# Side-chain changes in a nanobody against ribonuclease VapC

The target is ribonuclease VapC from Actinomycetes: MLVVDTNVLVYAAHVGSAHHAVTARWLEDTVKGPQVLAVPWVAALGFLRITTNPRVFAEPFTTDEALTALDAWLAHPGVTVPQPTTRHPQVLAGLLRESGTAGNLTTDAHIAALAVEHGAEVATFDRDFARFGVRVVVPGEG

The starting nanobody, numbered sequentially and not by an antibody scheme: QVQLVETGGGLVQPGGSLRLSCTASGFISMFALMTWYRQAPGKQRELVAVINVGDGISNYTDSVRGRFTISRDNTKNMVYLQMNSLKPEDTAVYYCNVNKSESWGQGTQVTVSS

A model of the two together, with the target as the first chain:
């Protein structure tokens, strides 16, 4: 199981993204492969917010385009939505205490906690995700 | 980089039909969005229809819903726009695009007039 970060979804969908081509190919190869791709709702919501934002993209997605992309991922049989377990508050608290702050790390810690609870790796371009003690897969890197 | 070619435009009477084609070259992900836009003279480019290439999930702007159908042929890297019950307000240059590419084709002119 691979739990995806928001940046993977954004880069796969919008051609204006710096890593679009490698991420789009990686995403297709991953869902055709043996691993389940886990899309947490926090990453899906981040995708909707970022891709429709004219301060991020000169040519932002319309709402219909962003929703069509999201619907296509969630409908794919190789994709699941990971649910937090009853351990989630304890796992999350441990990750936040170890990092020494919450703030802008709160979403990343939540994603890392989901990965811990499901025995999953995190797919992201943010190598600093490794600070949470999870295995990081960077799309296009082996 | 994906290159796009639009074809199938023309002159048609109100109530008539046209089928537009978009041919894409290059890598197209199964999760790619292909979109038809249109631009009438003096107006901004507007979304008409969008399709996910892999599973065919699609959406339409309200003004064309029920009259236009977007479809794809992945074996040819083609996307189609079937336009039925055409109205004078559908007169525009029609463009296709993939994943909000900054590269645009020349478009294809659709003119609906009596």
């Amino acid at each position: 199981m691979l739990v995806v970060d928001t940046n993977v979804l954004v880069y796969a969908a919008h051609v204006g993204s710096a890593h679009h081509a490698v991420t789009a190919r990686w995403l297709e190869d991953t869902v055709k492969g043996p691993q389940v791709l886990a899309v947490p709702w926090v990453a899906a919501l981040g995708f909707l917010r970022i891709t429709t934002n004219p301060r991020v993209f000169a040519e932002p997605f319309t709402t219909d385009e962003a929703l069509t992309a999201l619907d296509a991922w969630l409908a794919h049989p190789g994709v699941t939505v990971p649910q937090p377990t009853t351990r989630h508050p304890q796992v999350l608290a441990g990750l936040l205490r170890e990092s020494g702050t919450a703030g802008n790390l709160t979403t990343d810690a939540h994603i890392a906690a989901l990965a811990v609870e499901h025995g999953a790796e995190v797919a992201t371009f943010d190598r600093d995700f490794a600070r949470f003690g999870v295995r990081v897969v960077v799309p296009g890197e082996g | 980089q994906v290159q796009l070619v639009e074809t199938g435009g023309g002159l048609v009477q109100p109530g008539g039909s046209l089928r537009l084609s978009c041919t894409a070259s290059g890598f197209i992900s199964m999760f790619a969005l292909m979109t038809w836009y249109r631009q009438a003279p003096g107006k901004q480019r507007e979304l008409v229809a969008v399709i996910n290439v892999g599973d065919g999930i699609s959406n339409y702007t309200d003004s064309v819903r029920g009259r236009f159908t977007i479809s794809r042929d992945n074996t040819k890297n083609m996307v189609y726009l079937q336009m039925n019950s055409l109205k004078p307000e559908d007169t525009a240059v029609y463009y296709c695009n993939v994943n909000k590419s900054e590269s645009w084709g020349q478009g294809t002119q659709v003119t609906v007039s009596s």

All structures here are computed, so read every effect on binding as a prediction, not a measurement.

## The surface facing target Glu65 and Thr68

The first mutant has serine in place of the nanobody's Leu33, in CDR1, and histidine in place of Asn59, in CDR2. Leu33 rests against target Phe61, Glu65, Thr68 and Ala69, while Asn59 touches target Asp64 and hydrogen-bonds to Thr68. The mutant scores far below the starting design, which is kept. No reliable bound arrangement emerges. Losing leucine's nonpolar bulk is a plausible cause, but the two changes cannot be separated here.

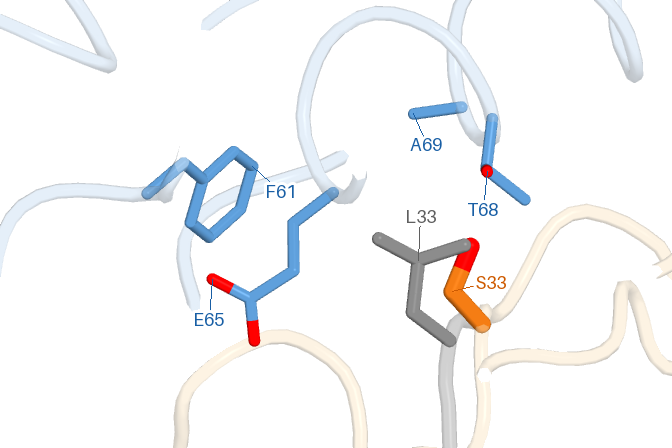
Serine in place of Leu33, with the old side chain gray, the new one orange, and target Phe61, Glu65, Thr68 and Ala69 blue. Dashes in these pictures mark polar contacts in a single prediction; only those that persist from model to model count as bonds in the text.

Next come valine in place of Thr35, in CDR1, and arginine in place of Ser101, in CDR3. Thr35 hydrogen-bonds to target Glu65, and Ser101 only grazes target Val15. This pair underperforms the starting design in silico and is dropped. Arg101 settles against Val15, but Val35 hardly reaches Glu65, and the nanobody's Asn59 loses its bond to target Thr68. Valine has threonine's shape without its hydroxyl, so lost hydrogen bonding may outweigh the added packing.

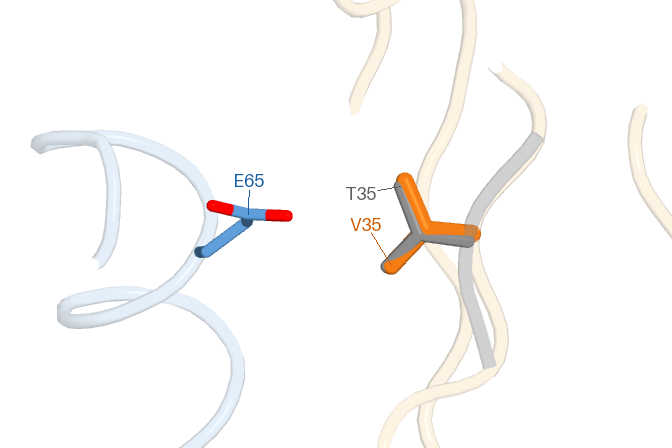
Valine in place of Thr35, beside target Glu65.

Another mutant puts asparagine in place of Val50 and serine in place of Asn59, both in CDR2. Val50 lies against target Glu65 and Thr68, on the helix where Asn59 meets Asp64 and Thr68. The combination is predicted to destabilize the complex greatly, so the starting design stands. The nanobody cannot be placed with confidence, which leaves no new contacts to inspect. Either change could weaken its hold on this helix.

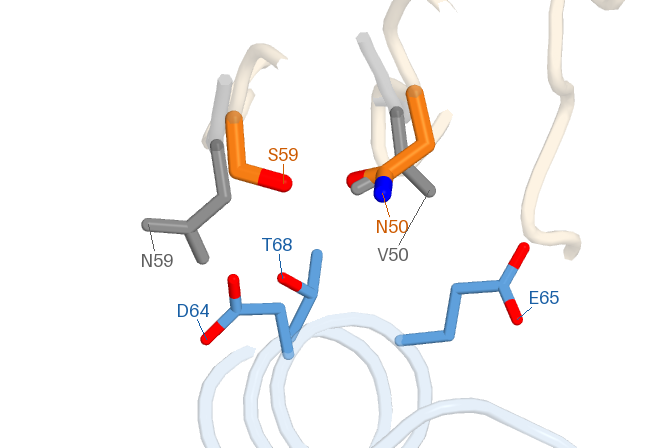
Asparagine in place of Val50 and serine in place of Asn59, with target Asp64, Glu65 and Thr68.

Leucine in place of Asn59, on its own, alters the side chain that touches target Asp64 and bonds to Thr68. It scores below the starting design and is set aside. Leu59 still touches Asp64, but the hydrogen bond is gone. Since leucine is close to asparagine in size, the polar amide is probably what matters here.

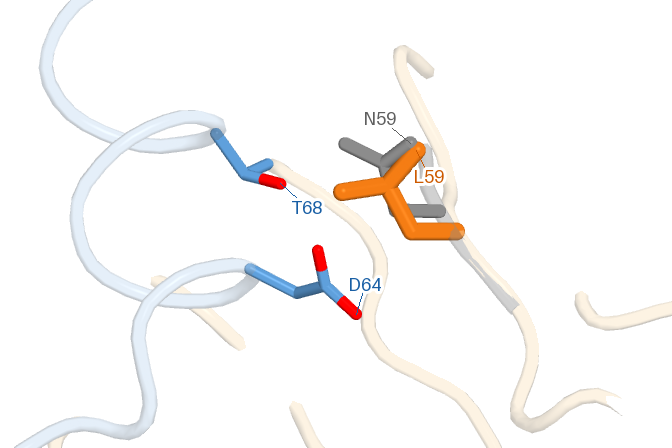
Leucine in place of Asn59, near target Asp64 and Thr68.

## CDR2 along the target helix

Asparagine in place of Asp55 changes a residue that leans on target Ala72, farther along the same helix. This mutant outperforms the starting design in silico and becomes the best design so far, carrying Asn55 forward. The new residue leans on Ala72 too, so the contacts do not explain the gain. One possibility is that removing a negative charge eases repulsion from an acidic helix bearing target Asp64, Glu65 and Asp71.

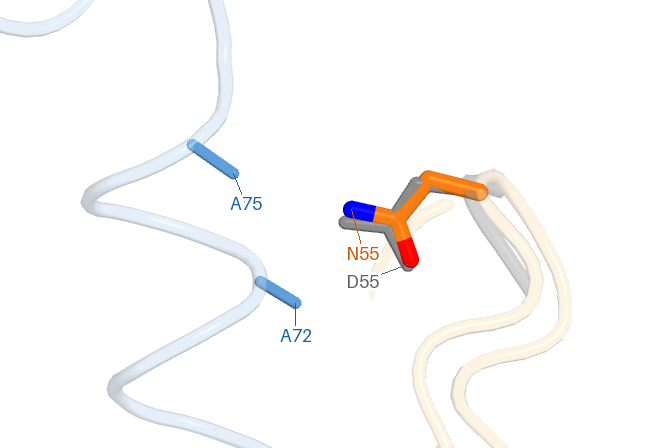
Asparagine in place of Asp55, with target Ala72 and Ala75.

The next change is proline in place of Ile51, which makes only glancing contact with target Thr68. Relative to the best design so far, it is predicted to destabilize the complex, and isoleucine stays. Pro51 is equally peripheral, but contacts shift elsewhere. The nanobody's Thr35 loses its bond to target Glu65, Leu33 leaves target Ala69 and Leu47 leaves target Thr62, although contacts form with target His20, Ala72 and His76. Proline restricts the backbone and lacks an amide hydrogen, so it may distort the strand that positions its neighbors.

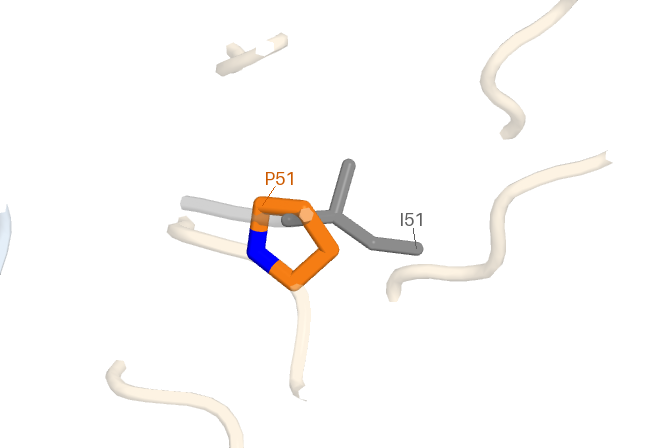
Proline in place of Ile51, with no target residue near enough to draw.

Asparagine in place of Val50 now appears alone, at a point where the valine touches target Asp64, Glu65 and Thr68. The mutant scores far below the best design so far and is discarded. Again there is no dependable model of the complex. This change is therefore damaging by itself, perhaps because asparagine cannot reproduce valine's compact, branched fit against the helix.

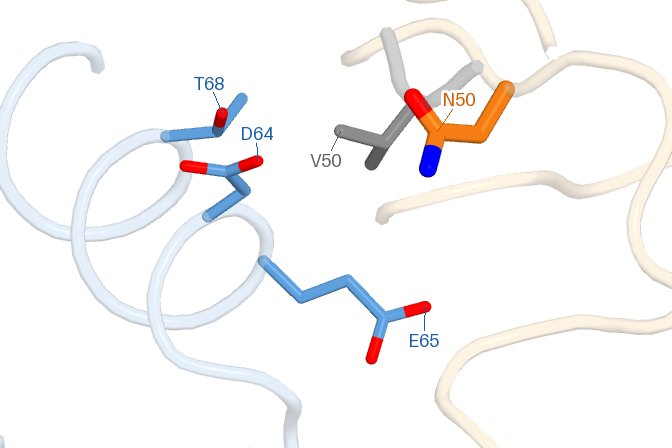
Asparagine in place of Val50, facing target Asp64, Glu65 and Thr68.

A related mutant combines asparagine in place of Val50 with asparagine in place of Phe31. While Val50 meets the acidic helix, the CDR1 phenylalanine nestles among target Leu27, Val31, Trp73 and His76. In silico, the pair underperforms the best design so far by a wide margin, and neither change is kept. Asn31 touches target Ala69 and Trp73 and bonds to the Ala69 backbone, and Asn50 bonds to target Glu65. Meanwhile, the nanobody's Thr35 loses its bond to Glu65, and Leu33 parts from target Thr68 and Ala69. New hydrogen bonds apparently do not repay the lost packing, though the share due to Asn31 is unknown.

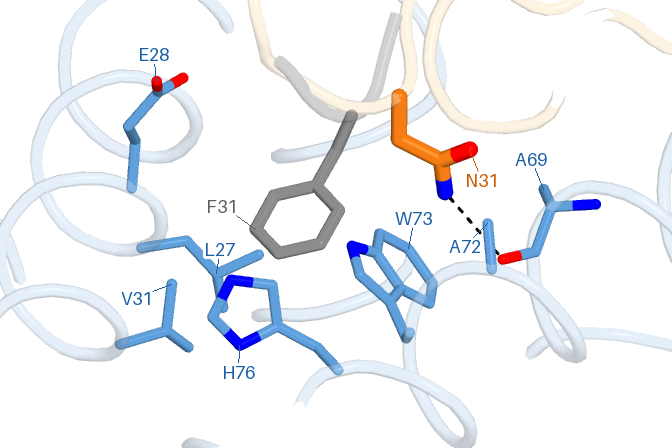
Asparagine in place of Phe31, among target residues including Leu27, Val31, Ala69, Trp73 and His76.

## CDR3 and CDR1

Threonine in place of Asn99 alters a CDR3 residue whose backbone hydrogen-bonds to the backbone of target Val15, in a loop. It scores below the best design so far and is not retained. Thr99 lies against target Phe61 and Glu65 instead. Elsewhere, the nanobody's Asn59 switches its bond from target Thr68 to Asp64, and Asn55 bonds to the backbone of target Ala72. Threonine branches close to the main chain, which may hinder the pairing with Val15.

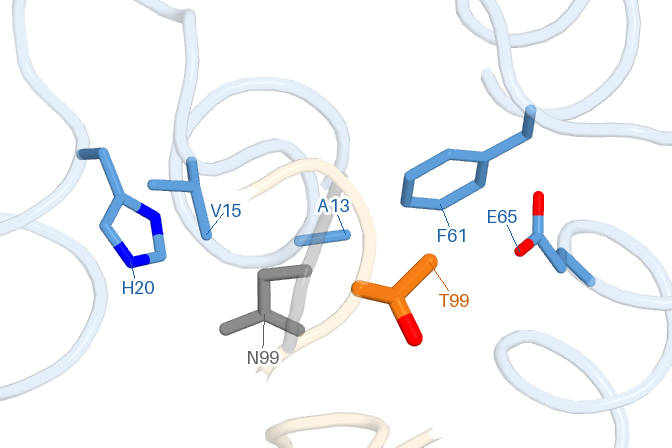
Threonine in place of Asn99, with target Ala13, Val15, His20, Phe61 and Glu65.

The following mutant has glycine in place of Asn99, the backbone partner of target Val15, and tyrosine in place of Phe27, a CDR1 residue that brushes target Arg25 and Glu28. Together they are predicted to stabilize the complex, and both join Asn55 in the best design so far. Tyr27 rests on Arg25 and hydrogen-bonds to Glu28, while Gly99 preserves the backbone bond. Tyrosine's hydroxyl suits a carboxylate partner, and glycine may let the loop pair with less strain, but neither can be credited alone.

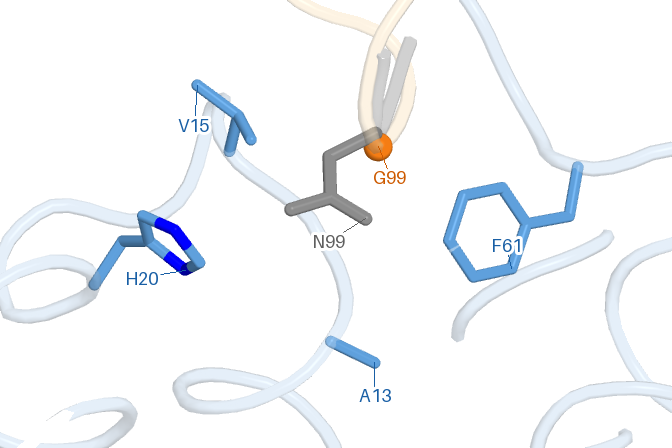
Glycine in place of Asn99, near target Ala13, Val15, His20 and Phe61.

Alanine in place of Leu33 shortens the side chain that spans target Phe61, Glu65, Thr68 and Ala69. The mutant scores far below the best design so far, so leucine remains. Ala33 makes no consistent contact with the target, and the nanobody's Lys100 loses touch with target His14. A new bond from Asn59 to target Asp64 does not compensate. Leucine's nonpolar reach seems necessary, which also fits the earlier mutant with serine here.

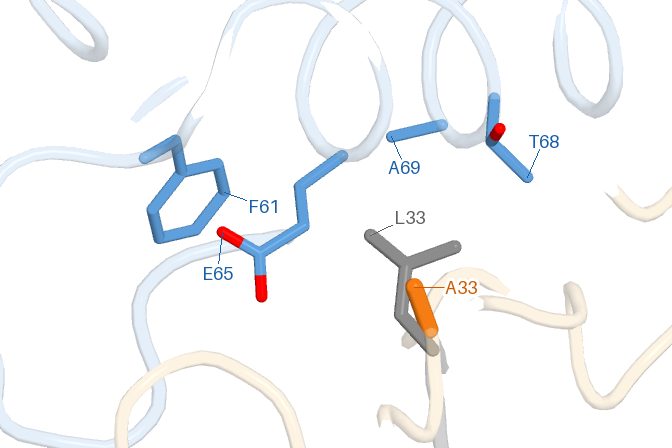
Alanine in place of Leu33, opposite target Phe61, Glu65, Thr68 and Ala69.

Back in CDR3, the next change is tyrosine in place of Lys100. The lysine touches target His14, Glu59, Pro60 and Phe61, bonds to the Pro60 backbone and forms a salt bridge with target Glu65. Tyrosine is predicted to destabilize the complex severely and is rejected. It keeps the Pro60 bond and much of the packing, but loses His14 and the salt bridge. Bonds from the nanobody's Thr35 to target Glu65 and from the Met30 backbone to target Glu28 also vanish. The rigid ring may be too bulky to fit without shifting the nanobody.

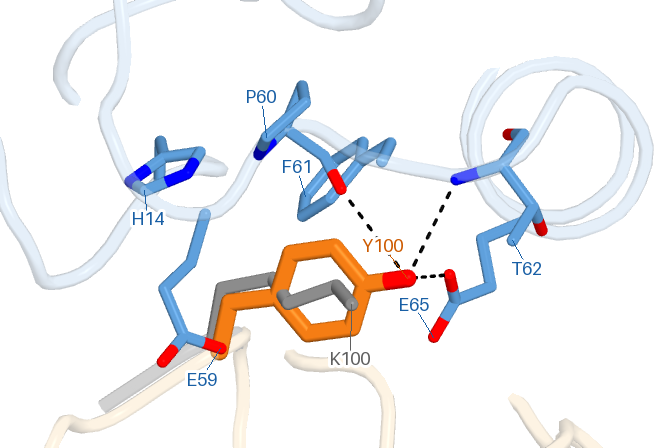
Tyrosine in place of Lys100, with target His14, Glu59, Pro60, Phe61, Thr62 and Glu65.

Glycine in place of Lys100 removes the same side chain from between target His14 and Glu65. This mutant outperforms the best design so far in silico and replaces it. Gly100 only skims target His14, Val15, Gly16, Glu59 and Phe61. The nanobody's Met30 gains contact with target Val31, Phe31 with target Glu28 and Thr35 with target Glu65, while other contacts lapse, including that of Phe31 with target His76. These trades do not clearly explain the gain, though less crowding or a more flexible loop may help. The salt bridge appears dispensable, so its loss alone is unlikely to explain the tyrosine result.

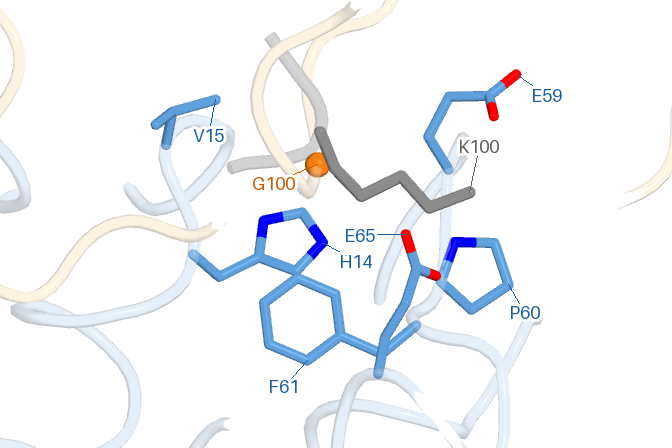
Glycine in place of Lys100, with target His14, Val15, Glu59, Pro60, Phe61 and Glu65.

## CDR2 beside target Ala72 and Thr68

With Gly100 carried forward, leucine in place of Asn52 changes another residue that sits against target Ala72. It scores below the best design so far, and asparagine is kept. Leu52 still touches Ala72, and the nanobody's Ile57 now does too, but Asn55 loses that contact and framework Tyr37 loses its packing against target Glu65. Leucine may displace its neighbor, although contacts gained elsewhere make the cause uncertain.

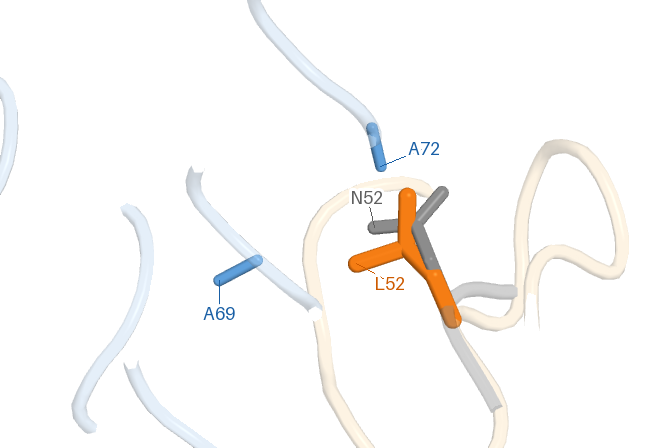
Leucine in place of Asn52, beside target Ala69 and Ala72.

Threonine in place of Val50 swaps a methyl group for a hydroxyl where the nanobody meets target Glu65 and Thr68. The mutant scores about level with the best design so far, which keeps its valine. Thr50 holds the same contacts, and the nanobody's Thr35 gains a bond to Glu65 as Tyr37 loses packing there. Because threonine is tolerated and asparagine is not, branched shape probably matters more here than strict hydrophobicity.

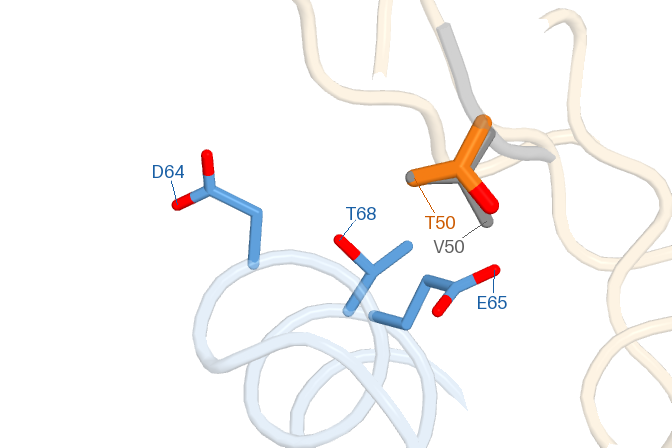
Threonine in place of Val50, facing target Asp64, Glu65 and Thr68.

## The interface as a whole

The best design overall carries Tyr27, Asn55, Gly99 and Gly100. It scores far above the starting design, and its interface is predicted with confidence.

Its sequence is: QVQLVETGGGLVQPGGSLRLSCTASGYISMFALMTWYRQAPGKQRELVAVINVGNGISNYTDSVRGRFTISRDNTKNMVYLQMNSLKPEDTAVYYCNVGGSESWGQGTQVTVSS

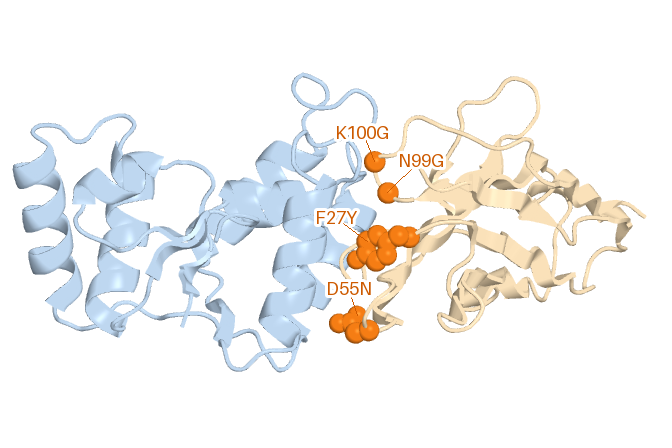
The final complex, with the target pale blue, the nanobody pale orange and the side chains that differ from the start as orange spheres.

The predictions favor a nanobody that packs closely against the target's acidic helix. That means leucine's bulk at position 33, a small branched residue at 50, and hydroxyl-bearing Thr35 and Tyr37 beside target Glu65. Neutral amides are preferred at nanobody positions 52, 55 and 59, with Asn55 bonding to the backbone of target Ala72 in the final model. In CDR1, aromatic Phe31 covers the nonpolar patch around target Trp73, and Tyr27 reaches target Arg25 and Glu28. In CDR3, glycine is favored at 100, while the support for Gly99 is shared with Tyr27.

The same predictions argue against shrinking the nanobody's Leu33, and against asparagine at 50, proline at 51, a negative charge at 55, threonine at 99 or a bulky ring at 100.